Target, the Fels-1 prophage-like protein from Photobacterium: MALFVGFGWVQATPELGGSVYSPDKGVICDKVSGFCVDQYGISMGFTKEFLGQDAETKLMEKINQAGTEKFDAARYTFSNSVYCDSEQRTCFEDYDSDNLASDYIQILFPE

Starting nanobody (VHH), numbered sequentially along the chain: EVQLVESGGGLVQPGGSLRLSCAASGRTLSFLAAAWYRQAPGKGRELVAGISPSGKTKYADSVKGRFTISRDNAKNTLYLQMNSLRPEDTAVYYCAAGDFGGFGGNPYDEDYMQYWGQGTLVTVSS

Structure prediction before any mutation:
Amino acid sequence: MALFVGFGWVQATPELGGSVYSPDKGVICDKVSGFCVDQYGISMGFTKEFLGQDAETKLMEKINQAGTEKFDAARYTFSNSVYCDSEQRTCFEDYDSDNLASDYIQILFPE
Amino acid sequence: EVQLVESGGGLVQPGGSLRLSCAASGRTLSFLAAAWYRQAPGKGRELVAGISPSGKTKYADSVKGRFTISRDNAKNTLYLQMNSLRPEDTAVYYCAAGDFGGFGGNPYDEDYMQYWGQGTLVTVSS
């Protein structure tokens, strides 16, 4: 299990696979895909906070290119192919996989 | 800002093999979703195979076991090895790439692909 803040200074959170990491309790960010999520899904606020304004701007551009009707904040896939559904409160190793991504579930959906 | 150029298409007999190449310039394919799509005459365009930034692959059921997608990061080139070709594989094949992640969980929705090649024709004929 990864180490978290509790030693009087902020440390790098454990890597969840490649560019995917947890910068804070209940939050996962992906530097390659350019978004952060919380228990409810893709968060524009956390994306700006942890990945920066440029990442938030690019995320909005992606949403606009696809059309807002295709954007689903609750169902998303990370750059390492882990897929999460925040309405069902679960994550899988891949969009089509039956294998749970337990580290992601423990971070995003601890109960 | 990314250019994709396909090559390797042609005429081949049923049961034959072809290898398609897609050379990319501008950005590295290793940070993008990359995929091959095809469009047969009079039909819609469909996903054939995709590869994620982490190297995980997906295949259409109709080509699984016969086609192999791969990526050479040093050459910034995407490949499609097509074996045991059938007449129904006849189509224009397109290389595509786009940012991976987000949006309903399907990273290979063609609406999310930002960059497209011009296509290469594969004809599988008696």
């Amino acid at each position: 299990m990864a180490l978290f803040v509790g030693f009087g200074w902020v440390q790098a959170t454990p890597e969840l696979g490649g560019s995917v990491y947890s910068p804070d309790k209940g939050v996962i960010c992906d530097k390659v895909s350019g978004f952060c999520v919380d228990q409810y899904g893709i968060s524009m606020g956390f994306t700006k906070e942890f990945l920066g304004q440029d990442a938030e701007t690019k995320l909005m551009e992606k949403i606009n290119q696809a059309g807002t009707e295709k954007f689903d904040a609750a169902r998303y896939t990370f750059s390492n192919s882990v897929y999460c559904d925040s309405e069902q409160r679960t994550c899988f190793e891949d969009y089509d996989s039956d294998n749970l991504a337990s580290d992601y579930i423990q971070i995003l959906f601890p109960e | 800002e990314v250019q994709l150029v396909e090559s390797g298409g042609g005429l081949v007999q049923p049961g034959g093999s072809l290898r398609l190449s897609c050379a990319a310039s501008g950005r590295t394919l290793s940070f993008l979703a990359a995929a091959w799509y095809r469009q047969a005459p009079g039909k819609g365009r469909e996903l054939v195979a995709g590869i994620s930034p982490s190297g995980k692959t997906k295949y259409a059921d109709s080509v699984k076991g016969r086609f192999t997608i791969s990526r050479d990061n040093a050459k910034n080139t995407l490949y499609l090895q097509m074996n045991s070709l059938r007449p129904e594989d006849t189509a224009v094949y397109y290389c595509a790439a786009g940012d991976f992640g987000g949006f309903g969980g399907n990273p290979y929705d063609e609406d999310y692909m930002q960059y497209w090649g011009q296509g290469t024709l594969v004809t599988v004929s008696s």

Nothing was measured in the laboratory: a model predicted the structures, and each effect was judged from how it scored the interface.

The first design, G105N in CDR3, was predicted to be deleterious. The glycine backbone had formed a hydrogen bond with target strand residue T77, whereas with asparagine the nanobody could not be placed reliably, leaving no new contacts to interpret. The starting sequence remained the working design.

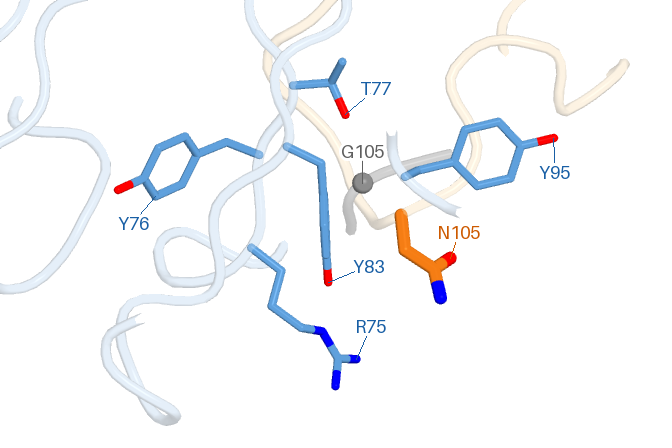
G105N, with the old side chain in gray, the new one in orange, and target residues including R75, T77 and Y95 in blue. In every panel, a dashed line is a polar contact in that particular model; the text follows the consensus of the predictions, so the two can differ.

For K56N in CDR2, predicted affinity was lower. Lysine had rested against target S81 and donated a hydrogen bond to the backbone of target E93. Asparagine stayed against S81 and hydrogen-bonded to it and to the backbone of target N80, but no longer reached E93. These local bonds apparently did not replace a long, positive side chain beside an acidic loop.

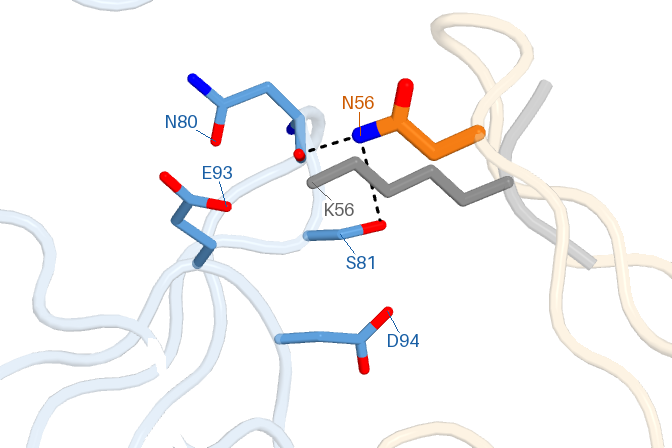
K56N with target N80, S81, E93 and D94.

G102Y in CDR3 was expected to reduce affinity. The glycine had shared a main-chain hydrogen bond with target T77, while tyrosine lay against target F35, L59 and K62. The bond to T77 passed to binder G101, and binder K56 gained a salt bridge with target D94. Accommodating the ring may have shifted the loop at a cost greater than the added packing repaid.

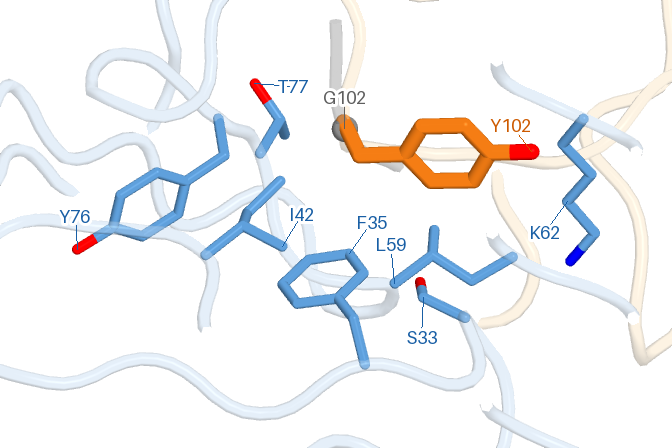
G102Y among target F35, L59, K62 and T77.

The predicted effect of G104Y, also in CDR3, was negative. A main-chain hydrogen bond with target strand residue R75 gave way to one from the tyrosine backbone to target T77, and the ring found no steady partner. Binder S54, F100 and Q114 lost contacts with target N80, F78 and Q65, respectively, suggesting that bulk here disturbed the wider interface.

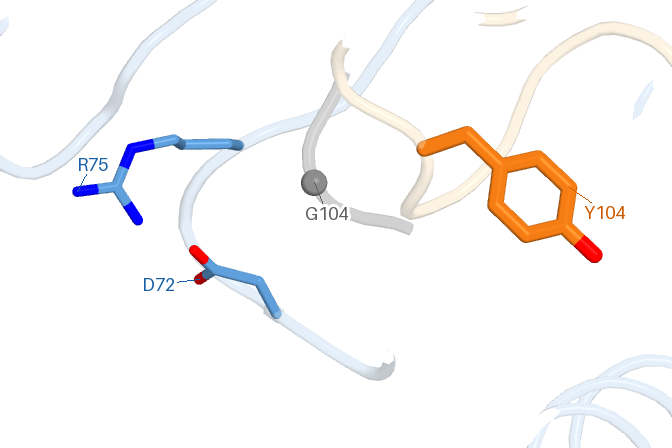
G104Y beside target D72 and R75.

K56E was predicted to be strongly deleterious. The lysine had engaged target S81 and E93, but the glutamate variant yielded no dependable binding arrangement. Repulsion from target E93 and D94 was a plausible cause, and would explain why reversing the charge fared worse than removing it.

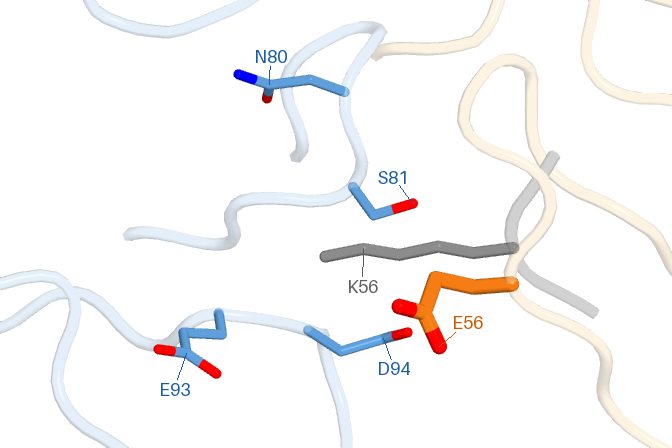
K56E near target S81, E93 and D94.

K56R was inferior to the working design by the score. Arginine kept the contact with target S81 and both touched and formed a salt bridge with target D94, but lacked the hydrogen bond to the E93 backbone. Positive charge alone thus seemed insufficient; the three substitutions together suggested that the reach and compact tip of lysine also mattered.

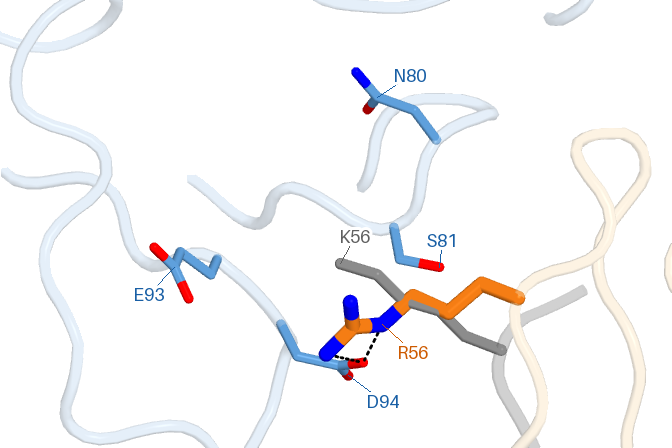
K56R alongside target N80, S81, E93 and D94.

With S54K in CDR2, predicted affinity was lower. Lysine lay against target loop residue N80 just as serine had, and binder F103 gained a contact with target L59. The new charge found no partner, but the contacts did not otherwise explain the decline.

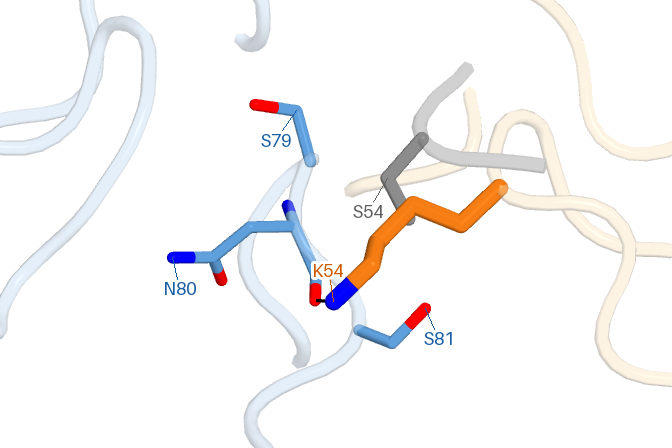
S54K next to target S79, N80 and S81.

F103L in CDR3 had a negative predicted effect. Phenylalanine had nestled against target I63 and F71, whereas leucine met L59 and K62 on the target helix. Binder K56 and D99 gained salt bridges with target D94 and K62, respectively, and binder Q114 lost its hydrogen bond to target Q65. The larger aromatic ring probably filled the hydrophobic space between helix and loop more fully.

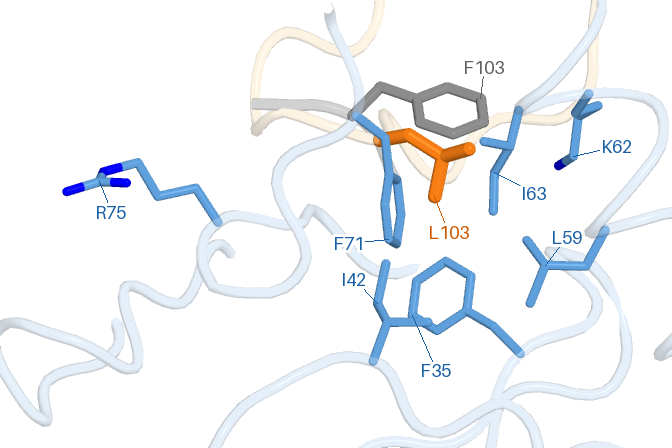
F103L among target L59, K62, I63 and F71.

Y112E, further along CDR3, was expected to reduce affinity. Tyrosine had covered target A66 and K70 and hydrogen-bonded to the K70 backbone. Glutamate made no lasting contact, and the bond from binder Q114 to target Q65 disappeared. A charge complementary to K70 appeared to be a poor exchange for the packing and hydrogen bonding of tyrosine.

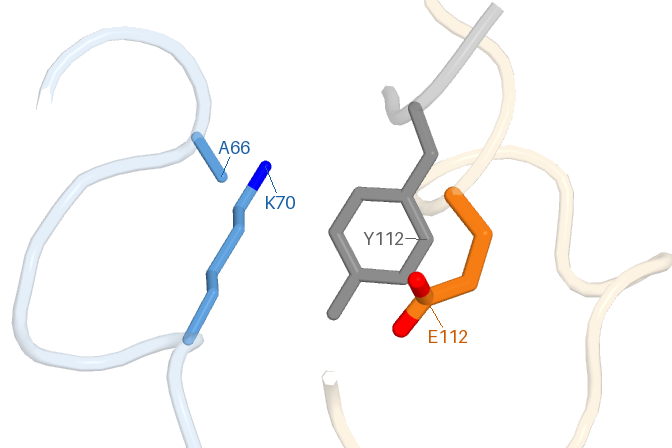
Y112E with target A66 and K70.

S52D in CDR2 was expected to enhance affinity and was carried into the working design. Aspartate hydrogen-bonded to target S81, as serine had, so the contact changes lay elsewhere. Salt bridges formed from binder K56 to target D94 and from binder D99 to target K62, although binder R27 also approached the like-charged K62. Binder S54 and K56 stopped packing against target N80 and S81, and binder D111 lost its salt bridge with target K70. The benefit may have come from this readjustment, but no single contact accounted for it.

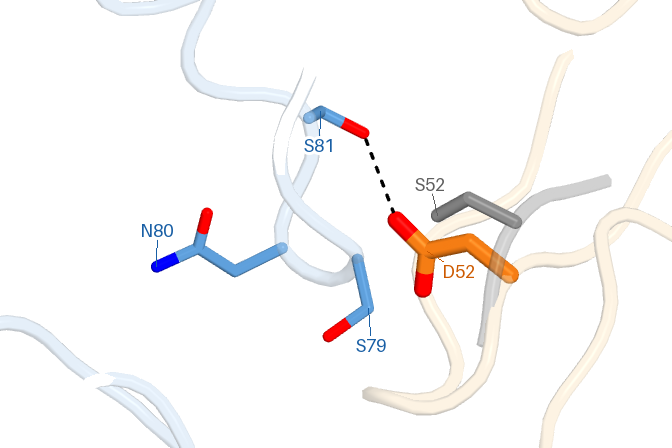
S52D beside target S79, N80 and S81.

On the S52D background, G101V in CDR3 gave much lower predicted affinity. The glycine had made a main-chain hydrogen bond with target T77, which valine exchanged for packing against target S33 and F35. Binder F100, G104 and P107 gained contacts, but binder F31 and P53 came away from target V32 and S79. A β-branched side chain may have prevented a loop conformation open to glycine.

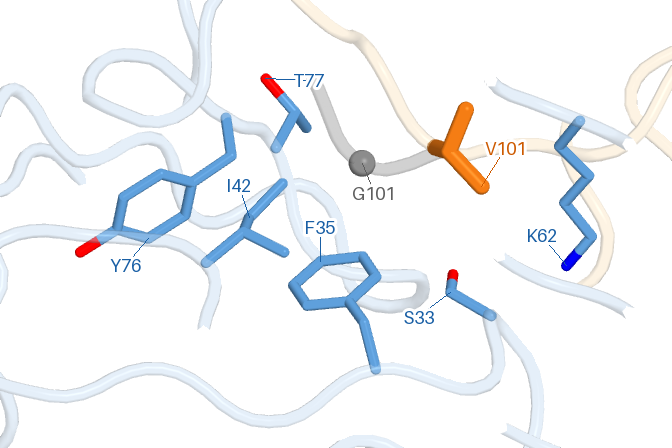
G101V near target S33, F35 and T77.

F31Y in CDR1 was inferior by the score. Both rings leaned on target loop residue V32, so the contacts left the difference unexplained. One possibility was that the added hydroxyl lost some solvation without gaining a hydrogen bond.

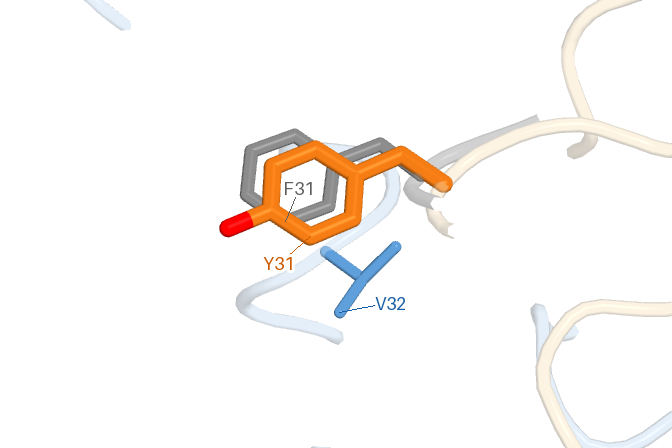
F31Y with target V32.

For G104D, the predicted effect was strongly negative. In the working design this glycine only grazed target K70 and T77, yet aspartate left the model without a credible placement for the nanobody. Since tyrosine had also fared poorly here, the position probably depended on the small size or backbone freedom of glycine.

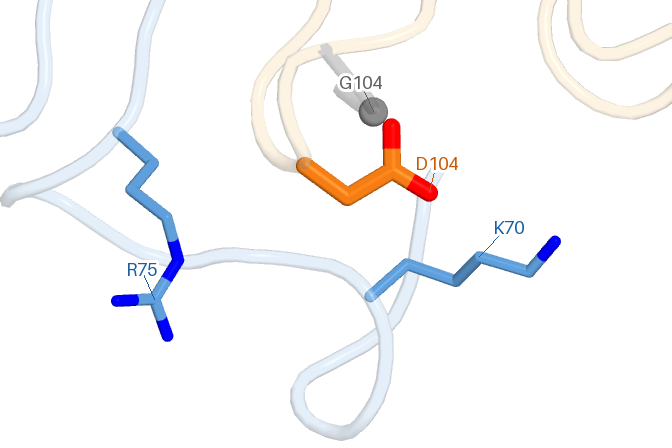
G104D beside target K70 and R75.

A33F in CDR1 was predicted to be beneficial and joined S52D in the working design. Alanine had made no persistent contact, whereas phenylalanine reached target loop residue S79, and the nanobody shifted on the target. Binder D52 gained packing against target N80 and a hydrogen bond to the S81 backbone, while binder S54 formed a main-chain bond with target S79. Binder R27 moved away from target K62, and binder F100 left target T77 and F78. The new ring plausibly filled a gap and seated CDR2 more closely, although its own contact could not be separated from the effects of the shift.

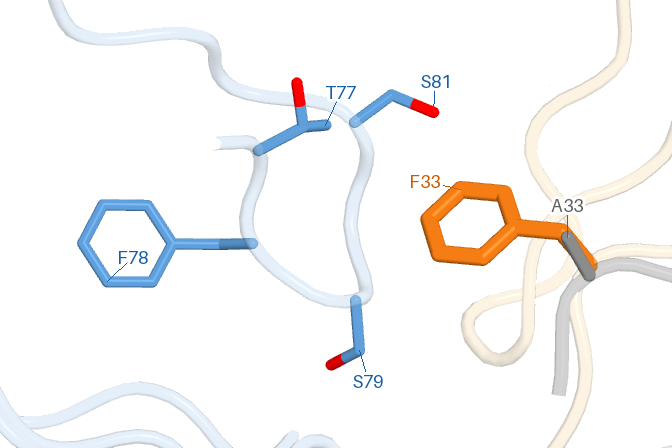
A33F alongside target T77, F78, S79 and S81.

G105L, added to S52D/A33F, was predicted to be neutral and was not retained. In place of the glycine's backbone hydrogen bond to target T77, leucine packed against target R75, Y83 and Y95. Binder G104 switched its backbone bond from R75 to T77. The position could therefore accommodate a hydrophobic side chain in this background, with the extra packing perhaps offset by the altered backbone bonding.

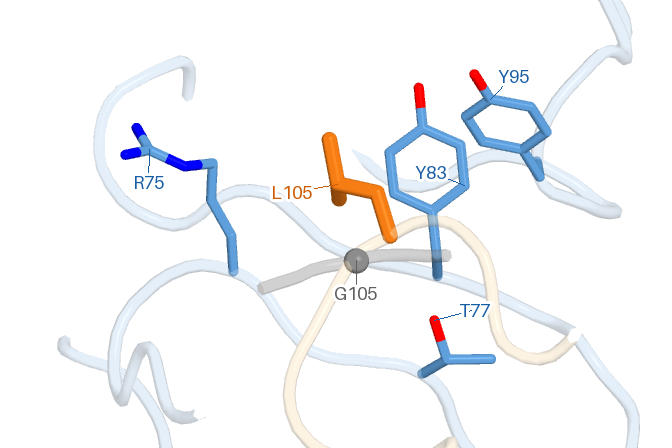
G105L among target R75, T77, Y83 and Y95.

G101S was expected to reduce affinity. The glycine now only brushed target T77, and serine made similarly faint contact with target F35 and K62. Binder F100 moved from target Q65 and A66 back to T77, and binder S54 lost its main-chain bond with target S79. As with valine, a side chain here seemed to act by rearranging other parts of the interface.

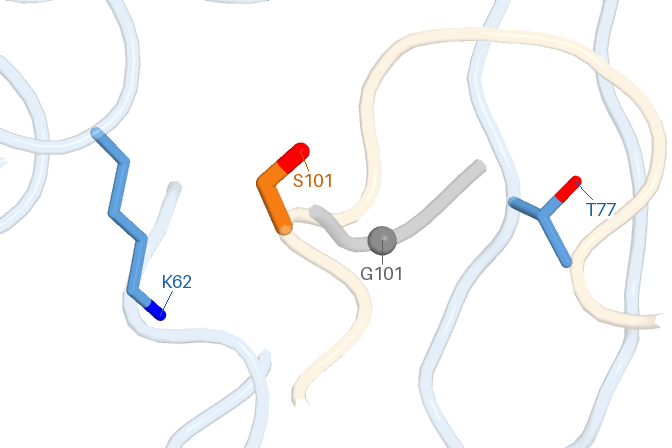
G101S near target K62 and T77.

F100I in CDR3 left predicted affinity essentially unchanged, and the working design kept phenylalanine. The ring had rested on target helix residues Q65 and A66, while isoleucine rested on K62 and A66. Binder F103 gained a contact with target F35 and binder Q114 a hydrogen bond to target Q65, but binder G104 lost its bond to the target R75 backbone. This helix surface appeared to accept either hydrophobic shape.

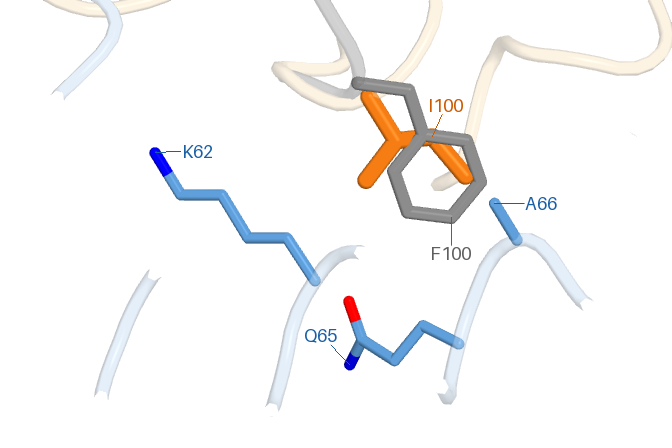
F100I with target K62, Q65 and A66.

The best design overall was S52D/A33F, which was far superior to the start by the score and had a confidently predicted interface.

Its sequence was: EVQLVESGGGLVQPGGSLRLSCAASGRTLSFLFAAWYRQAPGKGRELVAGIDPSGKTKYADSVKGRFTISRDNAKNTLYLQMNSLRPEDTAVYYCAAGDFGGFGGNPYDEDYMQYWGQGTLVTVSS

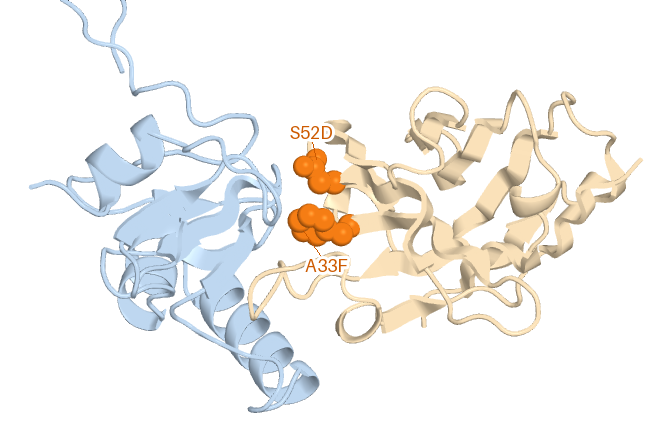
The whole final complex, with the target in pale blue, the binder in pale orange, and the side chains changed by S52D/A33F as orange spheres.

Taken together, the predictions favored a binder that gripped target S79–S81 with CDR1 and CDR2. Phenylalanine at binder position 33 covered target S79, aspartate at 52 hydrogen-bonded to target S81, and serine at 54 paired its backbone with that of S79. Binder F31 and P53 supplied nonpolar contact with target V32. The acidic target loop was met by lysines, with binder K56 reaching the E93 backbone and binder K58, which was never varied, forming a salt bridge with target D96.

In CDR3, the predictions favored aromatic residues at 103 and 112: phenylalanine against the target patch around L59, I63 and F71, and tyrosine against target K70. Glycine was preferred at binder positions 101 and 104, probably to let the loop run along target strand residues R75–T77. There was more latitude at binder position 100, which accepted phenylalanine or isoleucine, and at 105, which accepted glycine or leucine.

The binder changes most strongly disfavored by the predictions were an acid at 56 or 104 and valine at 101. Also disfavored, in the backgrounds tested, were tyrosine at 31, 102 or 104, lysine at 54, asparagine or arginine at 56, serine at 101, leucine at 103, asparagine at 105 and glutamate at 112. Several of these added packing or salt bridges, so new contacts alone were a poor guide to predicted affinity when they displaced existing backbone bonds or aromatic packing.